The target is a SPOR domain-containing protein.

Target sequence: MADWIQDGGHGGTDPGAVAKGNTEKVYTLEAALYVNKRLAEHGIGSDVTRTADTTLAQGARTSTCKKYLKGISHHFNAGGGSGVETIHSIYADGKFEYSIINEFIAAGYPVRPKPVYFKKYGTGDYYYMHRETGACRVTIIEYDFVDGPQSEKIKDKKYREGMYECVVRAICKEEGVPYKPIVQPKPVTAPTSGLYKVQVGAFSQKENADRLAAELKAKGYSTYIVHE

Starting nanobody (VHH), numbered sequentially rather than by an antibody scheme: QWQLVESGGGLVQAGGSLRLSCTASGFTIEDYLMGWYRQTAGNEREWVAFIRDDGETEYADSVKGRFTISRDNAKNTVYLQMNSLKPEDTAVYYCATRDDRDLTHKFYWGQGTPVTVSS

Folding the sequences together gives this model.
């Protein structure tokens, strides 16, 4: 039962913003898939509007989003400048978007001077992702500018993933779910010097790890199980 | 239908000043991000400055303190005041706008106005 939808902006024949070796559609798919996976690791239900570099028409995108309570439309900005901004519907209060921005500030990423806003056109929302998504509370996030001061930094996958983690943390707070930091495997340190190790499996259930370990022991191998 | 026409480029000595103008037609500049870019031969266009619909401005590090972007909404015109010009500022300068209505980030470009800064 998924409450969230991750929308990677653009795709396929629509590359989004392209500048300085940065292509928006590549990063927006990455962001949507990254956040989706991290939410699943937190037990938070989430789906994506696209799983690959495919063309997704405006109507298909918004019809999918309508099925969910909350959504994020992942984008990168263009036109120069620096820093993240978020956009909410005229019918939303902006608190979730502000929570996202606070995570970016805490992580040391650049932030726009007015990083949370809505935009009207006439009496309604300016952006179609707000007008045409029904009851889904959609956040539009523009992570940074493909052609601005961070154009070289955003090429670094770890730099981008840090931004996506800010979104994950904000969603965890919104859902009341404890955030689980990314845990790097600890090196196995033994009193013996310099062991080269081969990891032969990874399981969510201890019973499956024990089964493989027993199988290898029966074949004459020494085994060691790490739980992380 | 959307058109941008730059003017005001030319030859200037280092340390001098120029004011570029960009007049728009087919849309109201007040509703969109308006920006200046520049391009030297063999290189990609480089962002210089923008002014957003709410009046917020921002500048590339290479031009901060020397260049000022502004607009006159009644004339549908954006300006770039370029002071303390350096030979490195020699480029073709383009006015640009971004159509954001459909999250397309589609850019519309002027024809460009050449600026040469002689030493």

Nothing here is measured in a lab: both the structures and the effect of each change are computed predictions.

The first mutant is F50T, in the binder's CDR2, where Phe50 lies against the target's loop of Gly79, Gly80 and Gly81. The change is predicted to destabilize the complex. Thr50 forms a hydrogen bond to the Gly79 backbone, but the binder's Trp47 loses contact with Gly81, and its Glu58 loses a hydrogen bond to the target's Ser82. Glycines leave their backbone exposed, and a broad ring probably covers it better than a small polar group does. The starting design remains the parent, the best design so far and the one from which the next mutant is made.

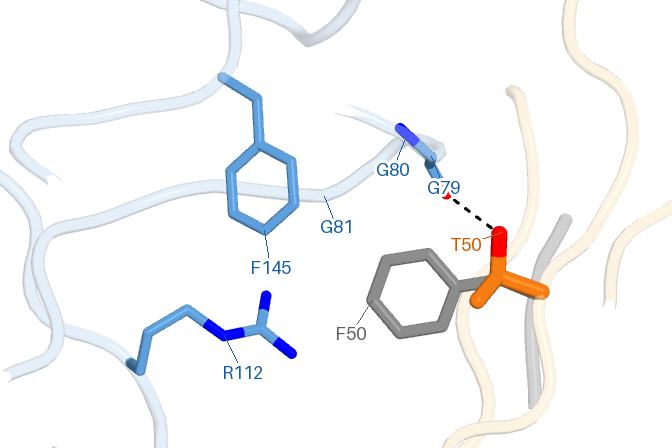
F50T near target Gly79, Gly80, Gly81, Arg112 and Phe145, with the old side chain gray, the new one orange and target residues blue. Here and below, any dashes link polar atoms that lie close in one sampled model; the text counts only contacts that most of the models share.

H105I changes a CDR3 histidine that only grazes the target's His10, Glu24, His75, Phe76, Asn77 and Glu142. The predicted effect is neutral, and His105 stays. Ile105 rests against target Ala78, while the binder's Asp100 and Thr104 gain hydrogen bonds to target Tyr127 and Asp14, respectively. These additions may merely offset the cost of putting a hydrophobic group in largely polar surroundings.

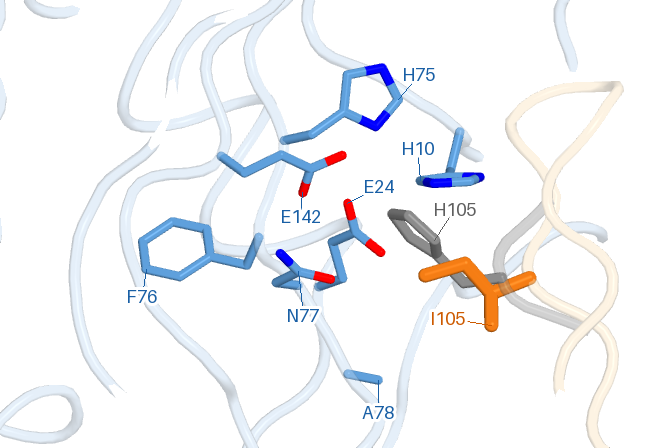
H105I among target residues including His10, Glu24, Ala78 and Glu142.

T104S removes a methyl group from the neighboring CDR3 residue, which has only a faint contact with target His10. The result is a predicted gain, and this mutant becomes the parent. Ser104 is no more engaged than threonine was, but its neighbors are: Asp100 hydrogen-bonds to target Tyr127, Arg101 pairs backbone to backbone with target Tyr128, and His105 settles against target Ala17. The benefit seems indirect, perhaps arising from a small adjustment in how the loop sits.

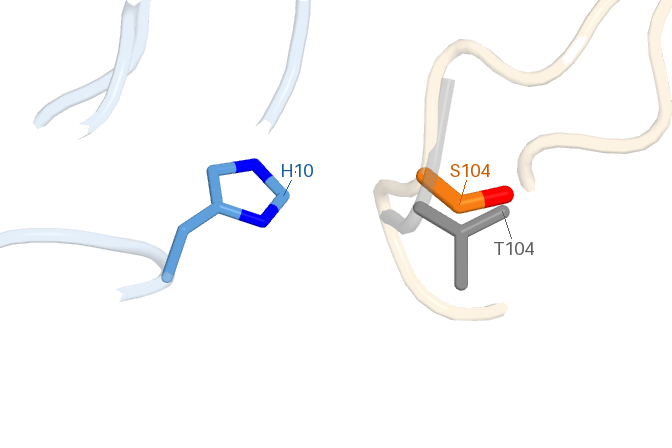
T104S beside target His10.

In the binder's CDR3, Arg98 forms hydrogen bonds to the target's Asn77 and the backbone of Ala78. With R98M, the design is expected to be a weaker binder, so arginine is retained. Met98 hardly reaches Ala78, and the binder's Phe50 loses contact with target Phe145. Methionine is long and flexible too, but its side chain cannot donate hydrogen bonds, which is probably what this stretch of the target requires.

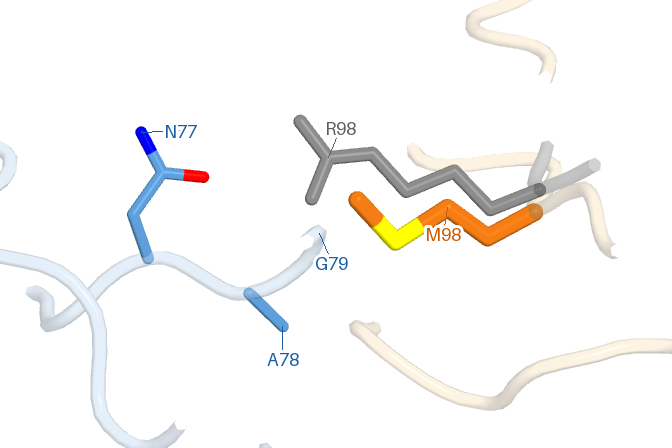
R98M with target Asn77, Ala78 and Gly79.

D53K reverses the charge of a CDR2 aspartate that lies against target Lys119 and forms a salt bridge with it. The predicted loss is large, and the change is dropped. The mutant cannot be placed on the target with confidence, so its contacts are unknown. A likely cause is that an attraction has turned into repulsion between lysines.

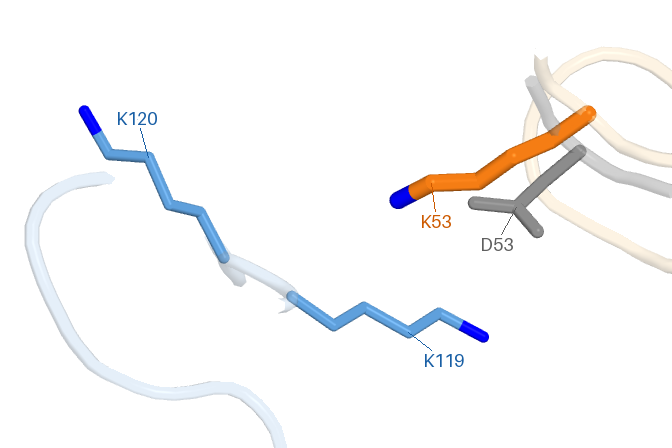
D53K near target Lys119 and Lys120.

Next door, the binder's Asp54 forms a salt bridge with target Lys114, and D54E lengthens it while keeping the charge. Predicted stability is about the same, and the parent stands. Glu54 only brushes Lys114. Elsewhere, the binder's His105 gains a hydrogen bond to target Glu142, while its Phe50, Glu58 and Asp100 lose contacts with target Phe145, Gly81 and Tyr127, respectively. Either this salt bridge contributes little or the rearrangement compensates for it.

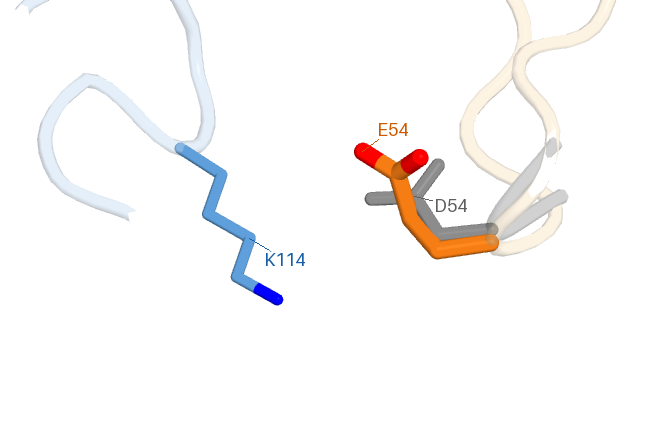
D54E beside target Lys114.

D102A trims a CDR3 aspartate that sits at the fringe of target Gln58 and Tyr128. The predicted effect is negative, so Asp102 is kept. Ala102 does rest on Tyr128, but the binder's Asp100 loses its hydrogen bond to target Tyr127, and its Phe107 leaves target Gly79. The aspartate may help hold CDR3 in shape, a job that needs little direct contact with the target.

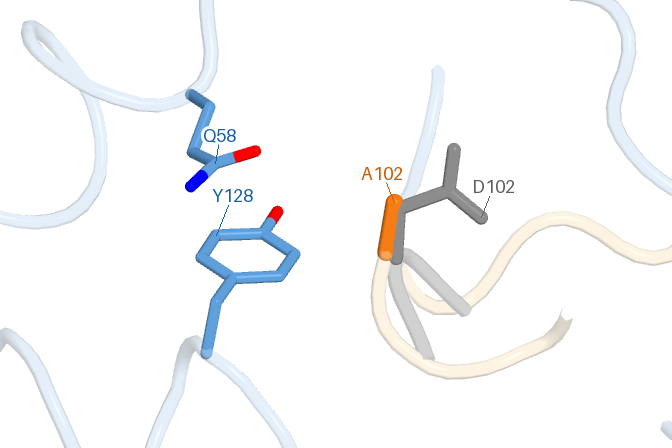
D102A with target Gln58 and Tyr128.

S104N puts a larger amide in place of the binder's Ser104, which skims target His10. No appreciable gain or loss is predicted, and serine carries forward. Asn104 is just as loosely engaged with His10, while the binder's Tyr37 loses a hydrogen bond to target Asp147 and its Phe50 separates from target Phe145. Serine and asparagine both lack threonine's branch at the beta carbon, so branching near the backbone may matter more here than size.

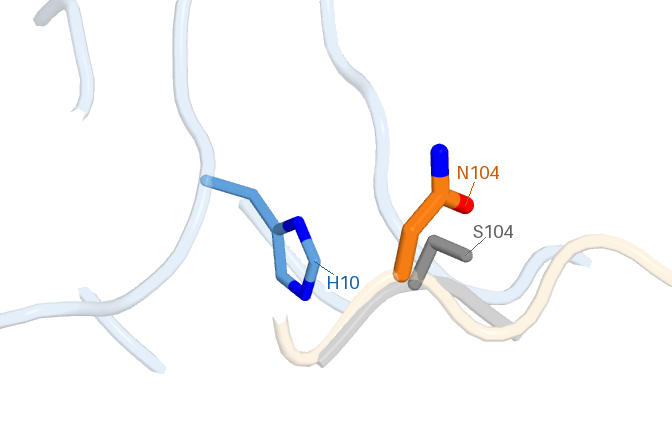
S104N beside target His10.

F50M exchanges the CDR2 ring, which in this parent touches target Gly81, Arg112 and Phe145, for a flexible hydrophobic chain. This brings a predicted loss, and Phe50 stays. Met50 keeps only the contact with Gly81. Taken with the threonine mutant, this suggests that hydrophobicity alone is insufficient and that the position benefits from a wide, flat surface.

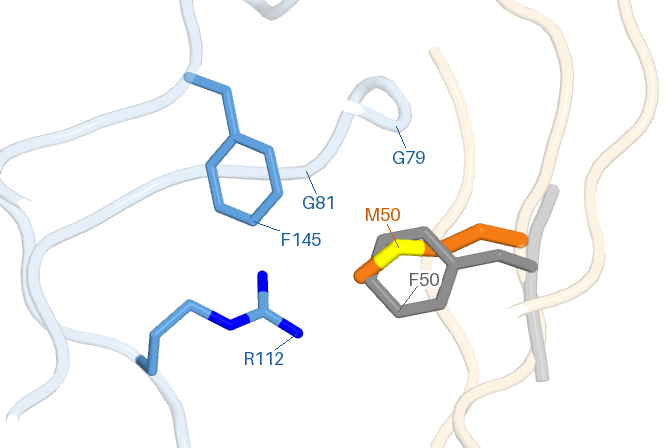
F50M near target Gly79, Gly81, Arg112 and Phe145.

L33R introduces a positive charge in CDR1, where Leu33 makes no consistent contact with the target. The change is predicted to stabilize the complex, and the parent is now T104S+L33R. Arg33 comes just within reach of target Asn77, Ala78 and Phe145. The binder's Arg52 now lies against target Tyr117, though also near the like charge of target Lys114. Meanwhile, the binder's Tyr37, Trp47 and Phe50 lose interactions with target Asp147, Gly79 and Phe145, respectively. Arginine's longer reach may help, but these mixed contacts do not clearly explain the gain.

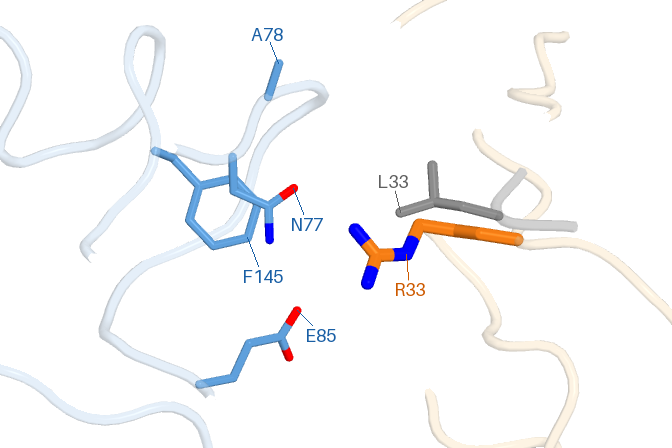
L33R with target Asn77, Ala78, Glu85 and Phe145.

The binder's Asp100, in CDR3, nestles against target Tyr126 and Tyr127 and hydrogen-bonds to both. Shortening it with D100S is predicted to destabilize the complex severely, and the parent is unchanged. No reliable bound arrangement emerges for this mutant. Judging from the parent, the carboxylate probably anchors CDR3 to the tyrosines in a way that a short, neutral hydroxyl cannot.

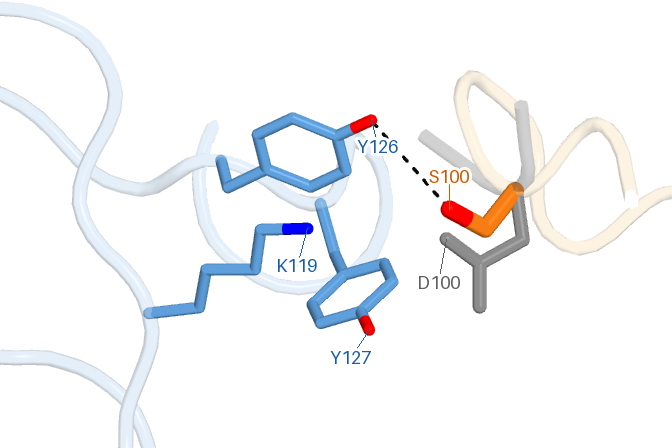
D100S near target Lys119, Tyr126 and Tyr127.

R101I changes the next CDR3 residue. Arg101 lies along target Tyr121 and Tyr126, hydrogen-bonds to Tyr121 and pairs its backbone with that of target Tyr128. A weaker binder is expected, so the change is set aside. Ile101 still touches Tyr126 and bonds to it through the backbone, but the links to Tyr121 and Tyr128 are gone. The binder's Leu103 also comes away from target Tyr128 and Met129, and new contacts by its Phe50 and His105 do not make up the difference. Arginine's length and polar tip likely let it span the tyrosines and keep the loop seated.

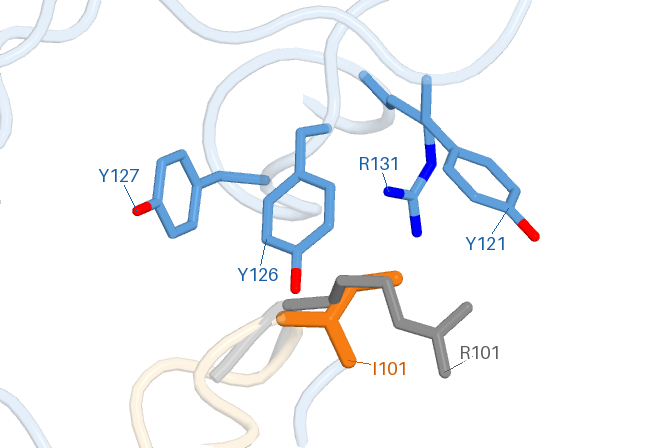
R101I among target Tyr121, Tyr126, Tyr127 and Arg131.

D53S replaces the CDR2 aspartate that pairs with target Lys119 by a small, neutral, polar residue. The predicted effect is strongly negative, and Asp53 remains. Ser53 makes only glancing contact with the lysine. Since serine adds no positive charge, repulsion cannot be the whole explanation at this position, and losing the salt bridge appears costly in itself.

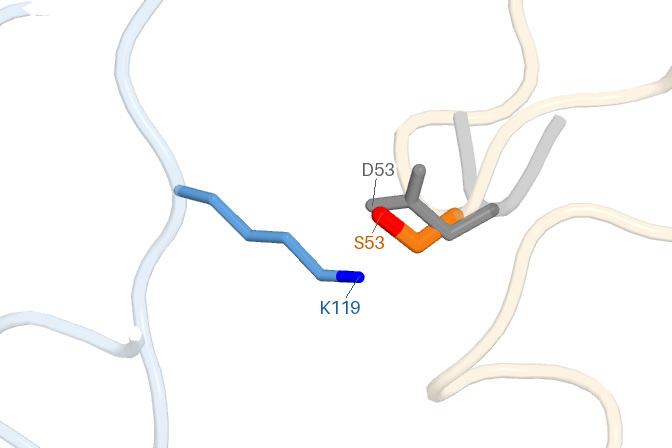
D53S beside target Lys119.

Y32L alters a CDR1 tyrosine that only lightly meets target Tyr121 and Tyr126. This mutant is expected to be a much weaker binder and is discarded. Leu32 stays at the edge of Tyr126, but the binder's Asp100 loses its hydrogen bonds to target Tyr126 and Tyr127. New salt bridges, from binder Arg33 to target Glu85 and from binder Glu56 to target Arg112, do not rescue it. Tyr32 plausibly braces CDR3 so that Asp100 can reach its partners.

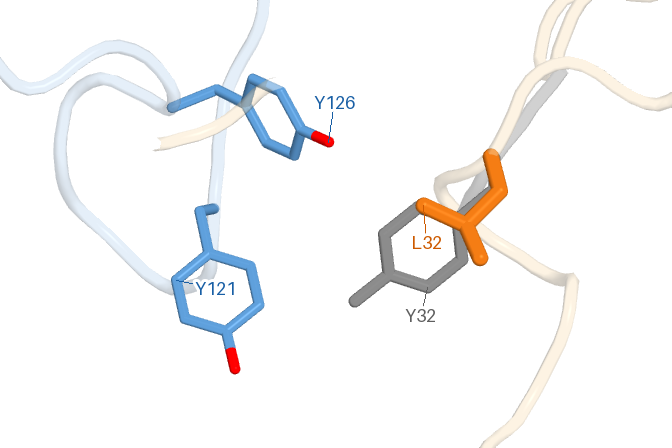
Y32L with target Tyr121 and Tyr126.

D53A leaves just a methyl group where the binder's Asp53 makes its salt bridge to target Lys119. A large predicted loss follows, and the parent stands. Ala53 scarcely contacts the lysine. Lysine, serine and alanine differ widely in chemistry yet all fare badly, which points to the missing carboxylate as the shared cause.

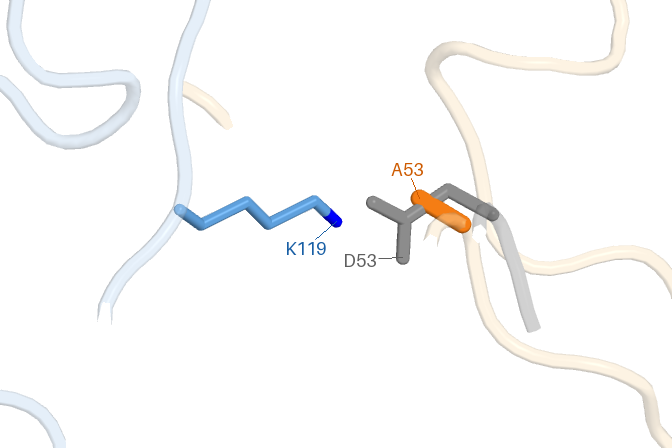
D53A beside target Lys119.

E58D shortens a CDR2 glutamate that forms a salt bridge with target Arg112. The predicted effect is positive, and the change is kept. Asp58 preserves the bridge and also fits closely against Arg112. The binder's Phe50 regains contact with target Arg112 and Phe145, while its Arg52 bonds to the backbone of target Lys114 and no longer crowds the positive charges of Arg112 and Lys114. The shorter acid may hold Arg112 in a position that better suits the rest of CDR2.

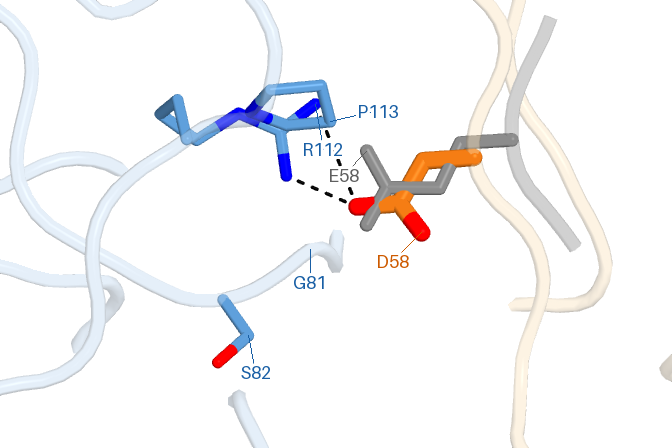
E58D near target Gly81, Ser82, Arg112 and Pro113.

The best design overall is T104S+L33R+E58D. It is expected to be a much stronger binder than the starting nanobody, and its interface is predicted with confidence.

Final sequence: QWQLVESGGGLVQAGGSLRLSCTASGFTIEDYRMGWYRQTAGNEREWVAFIRDDGETDYADSVKGRFTISRDNAKNTVYLQMNSLKPEDTAVYYCATRDDRDLSHKFYWGQGTPVTVSS

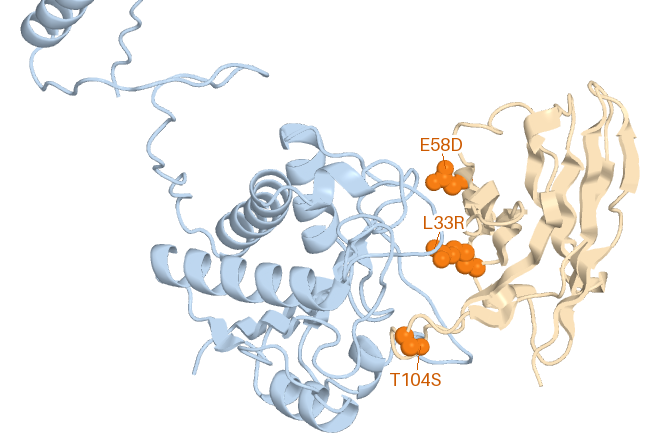
The whole final complex, with the target pale blue, the binder pale orange and the side chains changed by T104S+L33R+E58D as orange spheres.

Against this target, the predictions favor an acidic CDR2 facing the basic residues Arg112, Lys114 and Lys119. Binder position 53 needs its aspartate opposite Lys119, and position 58 does better with aspartate than glutamate opposite Arg112, whereas position 54 accepts either acid. Along the target's loop from Asn77 to Gly81, they favor a flat aromatic ring at binder position 50 and a hydrogen-bonding arginine at 98. Arginine is also preferred to leucine at 33, where in the final design it bonds to the backbone of target Ala78.

At the target's tyrosine patch, Tyr121 and Tyr126 to Tyr128, the favored binder residues are Asp100 and Arg101, with Tyr32 in apparent support. The binder's Leu103 sits against target His75, Tyr127, Tyr128, Met129 and Ile140, although no mutant tests it. Binder position 104 suits serine or asparagine better than threonine, and 105 tolerates histidine or isoleucine.

The predictions argue against removing the charge at binder positions 53 and 100, giving up the rings at 32 and 50, or trading the arginines at 98 and 101 for hydrophobic chains. They also caution against treating a residue as expendable because it makes little contact with the target, since the binder's Tyr32 and Asp102 both seem to matter through the neighbors they hold in place.